# Fitting a minibinder to a Nostoc REase domain

The surface this binder covers combines hydrophobic side chains, an acidic patch and a helix rich in arginine and lysine. It belongs to an REase associating with pPIWI RE domain-containing protein from an unclassified Nostoc, possibly just one domain of it. The binder has 75 residues and meets it with two helices.

Target sequence: MCSPWTPPENTKEVFRVNHGAAMYIVRPGLAELWLFDELTKLGLQPELWPGDDAYDLRVEVAGKVLAIDVKDARSAKQLARRLNTDTIPSEPSWNDAYFVLPPWRDSQHYRHALQVNLKPNVPVLWANDLLTRIKGDIAK

Starting binder sequence: MSEKEKEFYLRFVQHNSRKRGKELERGLRDYVASKETGSELAEDFRNDFIEQLENAIEIAIYAAKVFAAIKKSLQ

Backbone model:
């Protein structure tokens, strides 16, 4: 059986640069590493790129498994169009699955453009909203 | 550079290259189809594809840095 892959300790140094600098140098892929670190700080054991990179993160919270696919896109309209047809793979298994948006994309304009173009029932959460929800679930 | 660090950086490059490749393939297909059907959205699809190329270029630059760093660590 493949064990979950996790970043080695020293990789955190590369990805702890402030988000502004990271976005200029290595923007693609940094969003899920940031979220991995945030989940780890909460005492969880997130799995990075599970099942041959089926989706970005898999983590158990309060008895339920979350699958997370992080989306960092400049255009909210482009993102909505993609998300309207995208699905998160069913393997490795999960109870709930979300497309998660990083906080550096969070603005009133972006939120509005996304909402107007996104079909109903597409499972999208902003990363900070997800983290707040998870903190609440842990505290219960 | 430890062996685990080399593995991580190579895995990061592989993951992001695969992700960008899927995006480019889909984006090109969508753009070409929009032109063939005379879609009013053809310009939107073109701009989307350009953004996907920019992301792929960023990963390619990072991959070169990773490969150079690993090569240097072995010399």
């Amino acid at each position: 059986m493949c064990s979950p892959w996790t970043p080695p300790e020293n990789t955190k140094e590369v990805f702890r640069v402030n988000h502004g600098a990271a976005m200029y140098i290595v923007r693609p892929g940094l969003a899920e590493l940031w979220l991995f670190d945030e989940l780890t700080k909460l005492g969880l054991q997130p799995e990075l790129w599970p099942g041959d990179d089926a989706y970005d993160l898999r983590v158990e919270v309060a008895g339920k498994v979350l699958a997370i696919d992080v989306k960092d896109a400049r255009s909210a309209k482009q993102l909505a169009r993609r998300l309207n047809t995208d699905t998160i793979p069913s393997e490795p298994s999960w109870n709930d699955a979300y497309f998660v948006l990083p906080p550096w994309r969070d603005s009133q304009h972006y939120r509005h453009a996304l909402q107007v173009n996104l079909k109903p029932n597409v499972p999208v959460l902003w990363a900070n909203d997800l983290l707040t929800r998870i903190k609440g679930d842990i505290a219960k | 550079m430890s062996e685990k660090e080399k593995e991580f950086y190579l895995r990061f490059v592989q993951h992001n290259s695969r992700k960008r490749g899927k995006e480019l393939e889909r984006g090109l297909r969508d753009y070409v189809a929009s032109k063939e059907t005379g879609s009013e959205l053809a310009e939107d699809f073109r701009n989307d594809f350009i953004e996907q190329l920019e992301n792929a270029i960023e990963i390619a630059i990072y991959a070169a840095k990773v490969f150079a760093a690993i090569k240097k660590s072995l010399q």

All structures and binding outcomes here are computer predictions, not measurements. Each candidate adds binder mutations to the parent, the best design so far, and is compared with it.

## N16Q

Q: Binder N16, in the first helix, hydrogen-bonds to the backbone of target G29. What affinity change is expected from N16Q?

A: A large increase, and this becomes the parent. Q16 only grazes target P28, G29 and E32, but binder F8, H15 and E23 gain contacts with target I25, D56 and R82, respectively. The longer side chain may let the helix settle better.

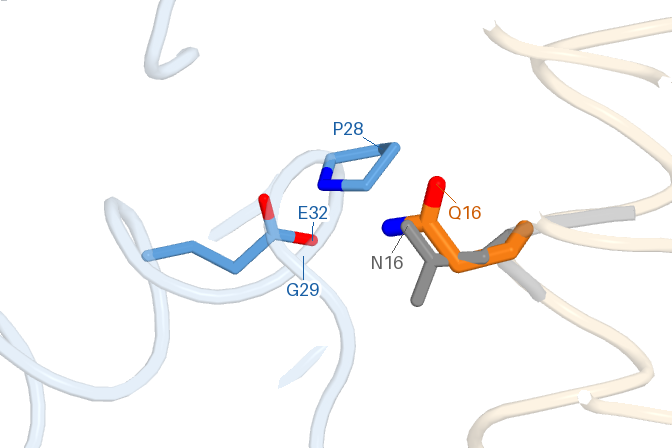
N16Q beside target P28, G29 and E32, with the old side chain gray, the new one orange and target residues blue. The close-ups each come from a single predicted structure, whose polar contacts are dashed; the text goes by what most predictions agree on, which may be fewer bonds.

## K19L, L41V and E51P

Q: Binder K19 forms salt bridges with target E32 and D56, L41 brushes target K77, and E51 holds target R74's backbone. Would K19L, L41V and E51P loosen the grip?

A: Yes, the predicted grip loosens greatly, with no reliable pose. Leucine cannot form salt bridges and proline may disrupt the second helix, but the causes cannot be separated.

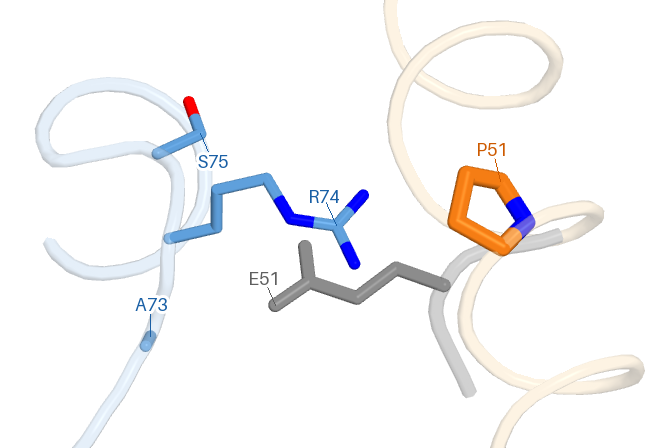
E51P laid onto the parent's pose, near target A73, R74 and S75.

## E58R

Q: Binder E58, in the second helix, pairs with target R27 and rests on V26 and P28. With E58R, would binding strengthen?

A: No, it is predicted to weaken. The pose shifts, putting R58 against target Y24 and I25 and near the positive R74. Reversing the charge probably turns an attraction into repulsion.

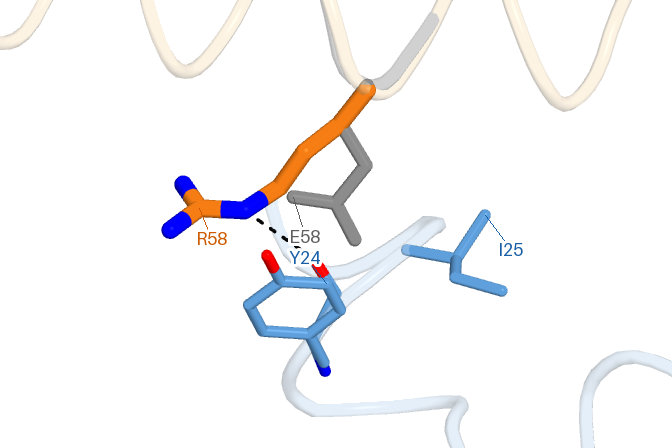
E58R near target Y24 and I25, with the old binder laid onto the new pose.

## S2T

Q: Binder S2, near the chain's start, has no stable target contact. Could S2T weaken the interaction?

A: Unlikely; predicted binding stays similar, and the parent stands. T2 is also unengaged, and a new hydrogen bond between binder D44 and target Q78 brings no evident benefit.

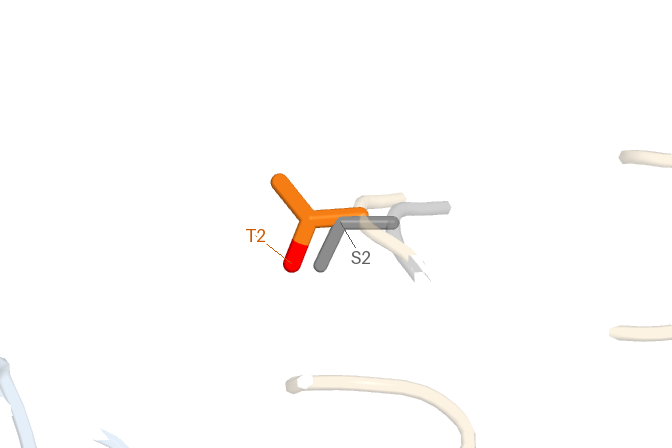
S2T, with no target residue close enough to draw.

## F8Y, F12R and D44Q

Q: Binder F8 and F12 cover a hydrophobic patch including target I25 and L33, while D44 pairs with target K77. How should F8Y, F12R and D44Q change affinity?

A: A large decrease is predicted, and no trustworthy pose emerges. Pushing arginine into that patch is a plausible cause, though the added hydroxyl and removed acid may contribute.

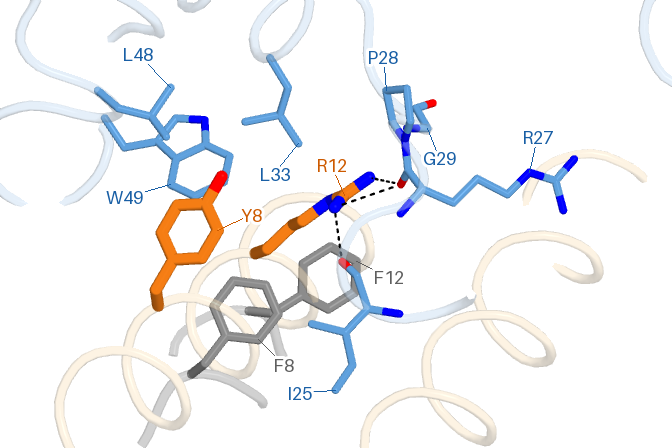
F8Y and F12R near target I25, G29, L33 and W49.

## F8T, R11S and H15F

Q: Binder F8 lies against target W5 and L33, R11 engages target W49 and D53, and H15 hydrogen-bonds to target E32, W49 and D56. Would F8T, R11S and H15F cost grip?

A: Yes, a great deal in the prediction, which leaves the pose uncertain. Together they likely strip both packing and hydrogen bonds from one face of the first helix.

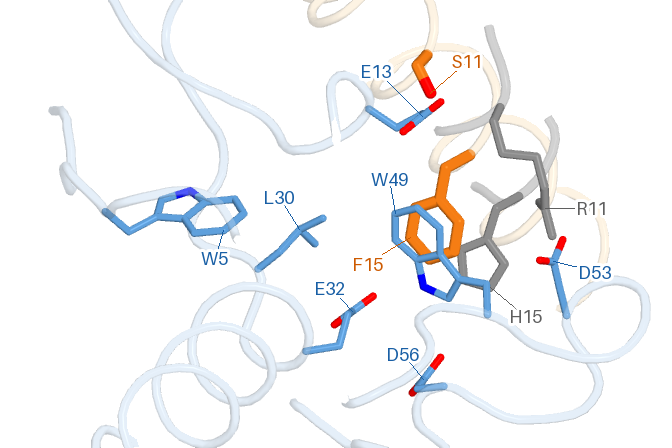
R11S and H15F near target W5, E32, W49, D53 and D56.

## E25V

Q: Binder E25, in the first helix, makes no lasting target contact. Would E25V strengthen binding?

A: No, computed binding is about the same, so the parent stays. V25 finds no partner either.

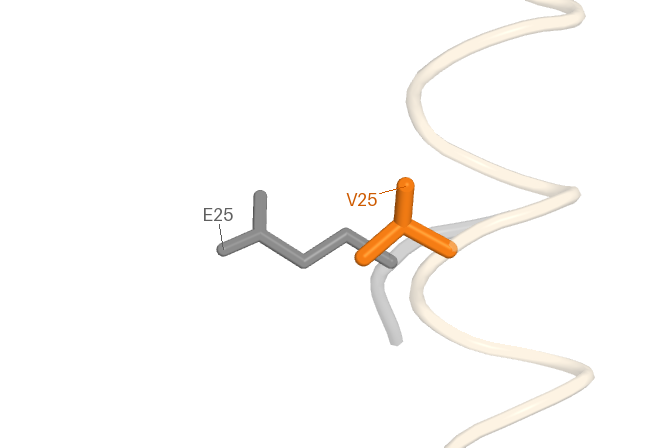
E25V, with no target residue within drawing range.

## R11V

Q: Binder R11 packs against target W5 and W49, hydrogen-bonds to W49's backbone and pairs with D53. Could R11V weaken the interaction?

A: Yes, weaker binding is predicted. V11 keeps only the W49 packing, and binder R18 loses its salt bridge to target D52. Arginine's reach and charge both seem useful here.

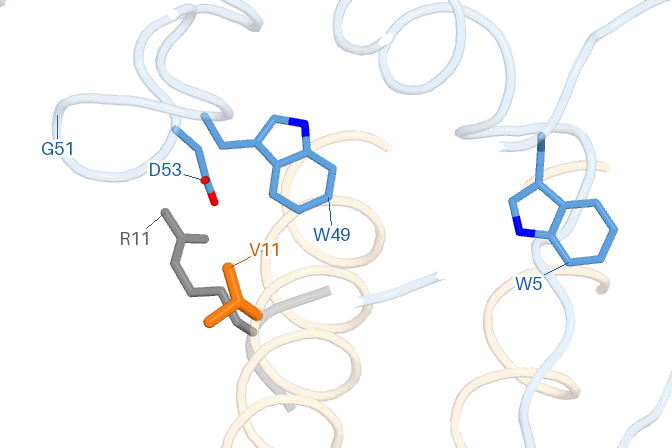
R11V near target W5, W49, G51 and D53.

## E7Q, H15K and E58Y

Q: Binder E7 skims target W5, H15 hydrogen-bonds to target E32, W49 and D56, and E58 pairs with target R27. What is expected from E7Q, H15K and E58Y?

A: A large drop in predicted affinity, with a shifted pose. Q7 is unengaged, K15 trades histidine's hydrogen bonds for a salt bridge to target D53, and Y58 merely rests on target R27 and P28. The new contacts apparently fail to replace the old.

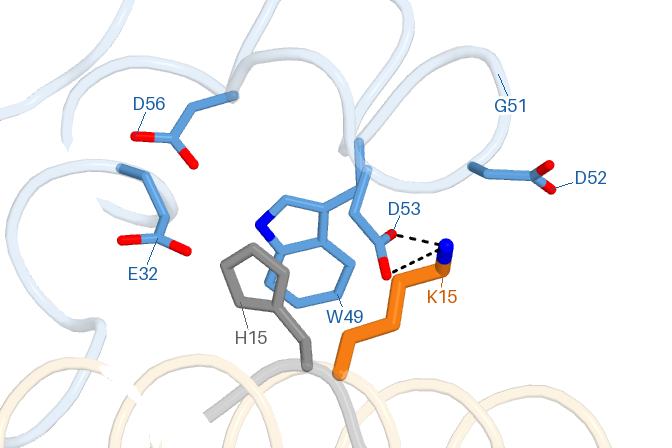
H15K near target E32, W49, D53 and D56.

## Q52T and A56V

Q: In the binder's second helix, Q52 grazes target R82 and A56 has no regular target contact. Would Q52T and A56V loosen the grip?

A: Yes, the modelled grip loosens. Their own contacts are unchanged and do not explain it, though binder F8 loses target I25 and binder N55 loses target R27.

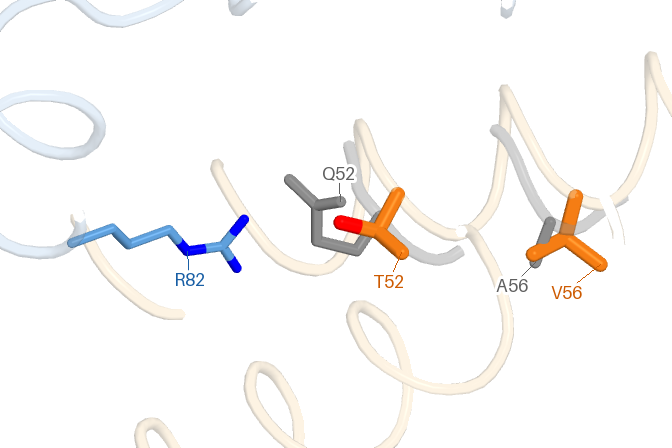
Q52T and A56V, with target R82.

## F12L, E51V and I59L

Q: Binder F12 sits among target I25, V26, G29, L33 and W49, E51 holds target R74, and I59 rests on target P28. Would F12L, E51V and I59L strengthen binding?

A: No, it is predicted to weaken sharply, without a dependable pose. Leucine may underfill phenylalanine's space, and valine cannot make glutamate's hydrogen bond.

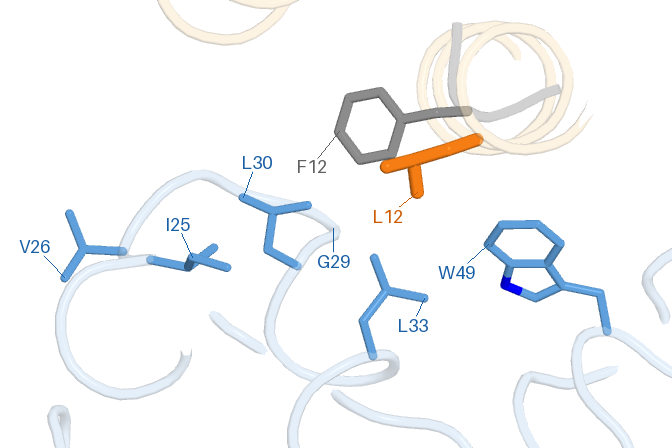
F12L near target I25, V26, L33 and W49.

## Q16E and E23K

Q: Binder Q16 lies lightly against target P28, G29 and E32, while E23 pairs with target R82. Could Q16E and E23K weaken the interaction?

A: Yes, severely in the prediction, and no clear pose results. In the parent's arrangement, each would bring like charges together, which may explain the loss.

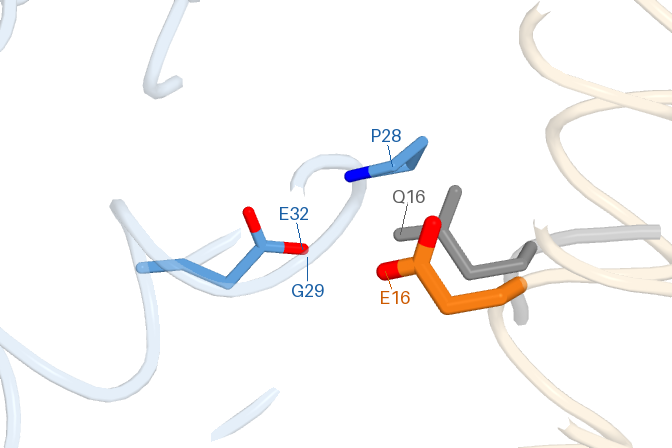
Q16E near target P28, G29 and E32.

## Y9K and L41E

Q: Binder Y9 brushes target Y24 and I25, and L41, in the loop between the helices, brushes target K77. What affinity change is expected from Y9K and L41E?

A: An increase, so both pass into the new parent. K9 has no settled contact, while E41 forms salt bridges with target K77 and R81. An acid plausibly suits that basic helix, although neither mutation is tested alone.

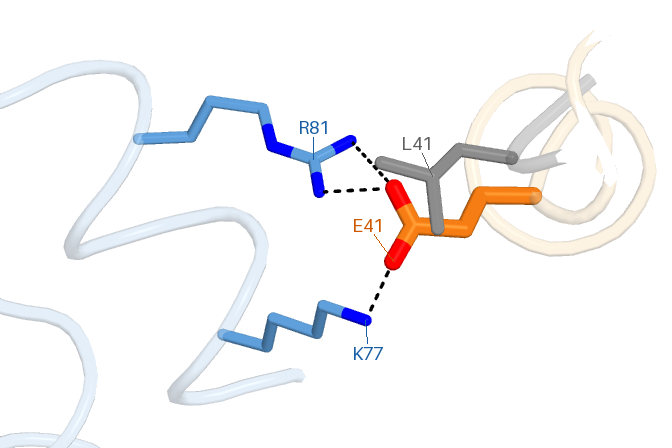
L41E near target K77 and R81.

## Q52E and E58T

Q: Binder Q52 grazes target R82, while E58 engages target R27's charge and backbone and rests on V26 and P28. Would Q52E and E58T cost grip?

A: Yes, the predicted grip slackens. E52 gains bonds to target Q78 and R82, but binder D48 loses its own R82 salt bridge, and T58 keeps only target P28. Losing the hold on R27 probably outweighs the gains.

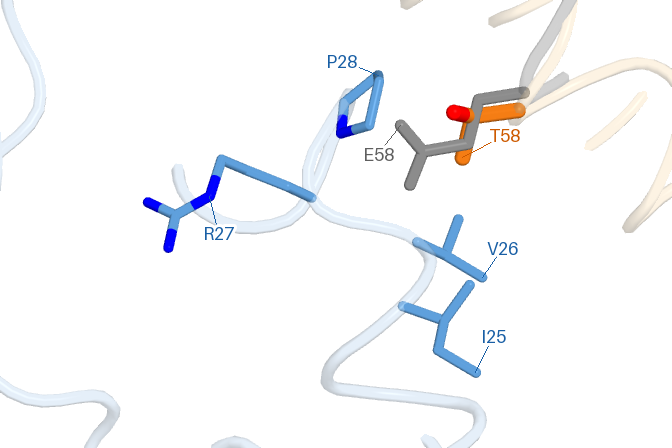
E58T near target V26, R27 and P28.

## Q16N and R26D

Q: Binder Q16 rests on target P28, and R26 pairs with target D86 while lying against the like-charged R82. Would Q16N and R26D strengthen binding?

A: No, computed binding weakens greatly and the pose moves. N16 hydrogen-bonds to target P28's backbone, while D26 hardly reaches target R82 and loses D86. Undoing the earlier glutamine gain and breaking that salt bridge may both matter.

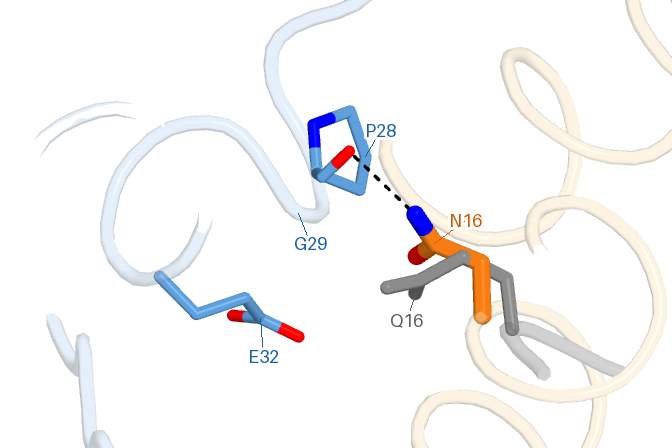
Q16N near target P28, G29 and E32.

## Q14R, G27A and Q52T

Q: Binder Q14 and G27, in the first helix, have no consistent target contacts, and Q52 grazes target R82. Could Q14R, G27A and Q52T weaken the interaction?

A: Unlikely; stronger binding is predicted, and all three are kept. R14 forms salt bridges with target D52 and D53, though binder H15 loses two hydrogen bonds. A27 remains unengaged but may steady the helix, and T52 still only grazes R82. The added charge is a likely contributor, but T52 also appeared in a losing candidate, and no mutation here earns sole credit.

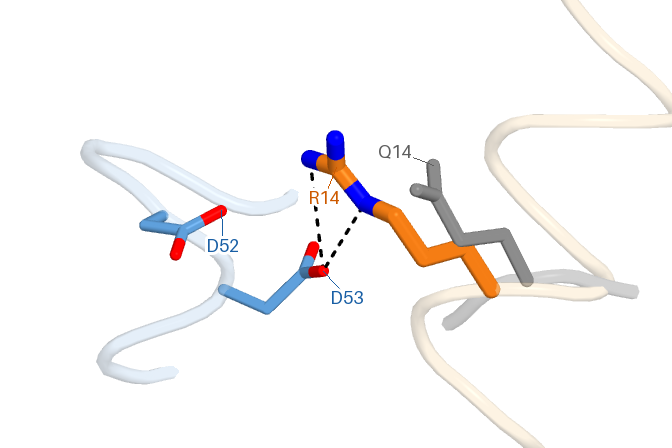
Q14R near target D52 and D53.

## What this target wants

The last candidate is the best overall. It carries Y9K, Q14R, N16Q, G27A, L41E and Q52T, and is predicted to bind far better than the start, with a confidently modelled interface.

Final binder sequence: MSEKEKEFKLRFVRHQSRKRGKELERALRDYVASKETGSEEAEDFRNDFIETLENAIEIAIYAAKVFAAIKKSLQ

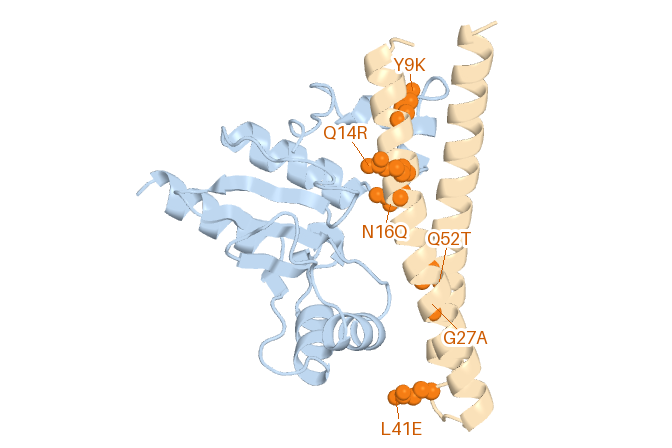
The final complex, with the target pale blue, the binder pale orange and side chains that differ from the start as orange spheres.

The predictions favor keeping binder F8 and F12 on the hydrophobic patch around target W49, with R11 packing against that tryptophan and bonding to its backbone. Binder R14, H15, R18 and K19 supply positive charge and hydrogen bonds to the target's acidic E32, D52, D53 and D56. At binder position 16, glutamine is favored, the only gain traced to a single mutation, and it ends up hydrogen-bonded to target E32.

Elsewhere, the predictions favor binder acids E41, D48 and E51 facing target K77, R82 and R74, respectively, E58 beside target R27, and binder R26 facing target D86. Binder positions 2 and 25 tolerate the substitutions tried.

Avoid shortening binder R11 or reversing the charge of E58. On the less direct evidence of combined mutations, also avoid replacing F8, F12 or H15, putting proline in the second helix, or setting like charges face to face.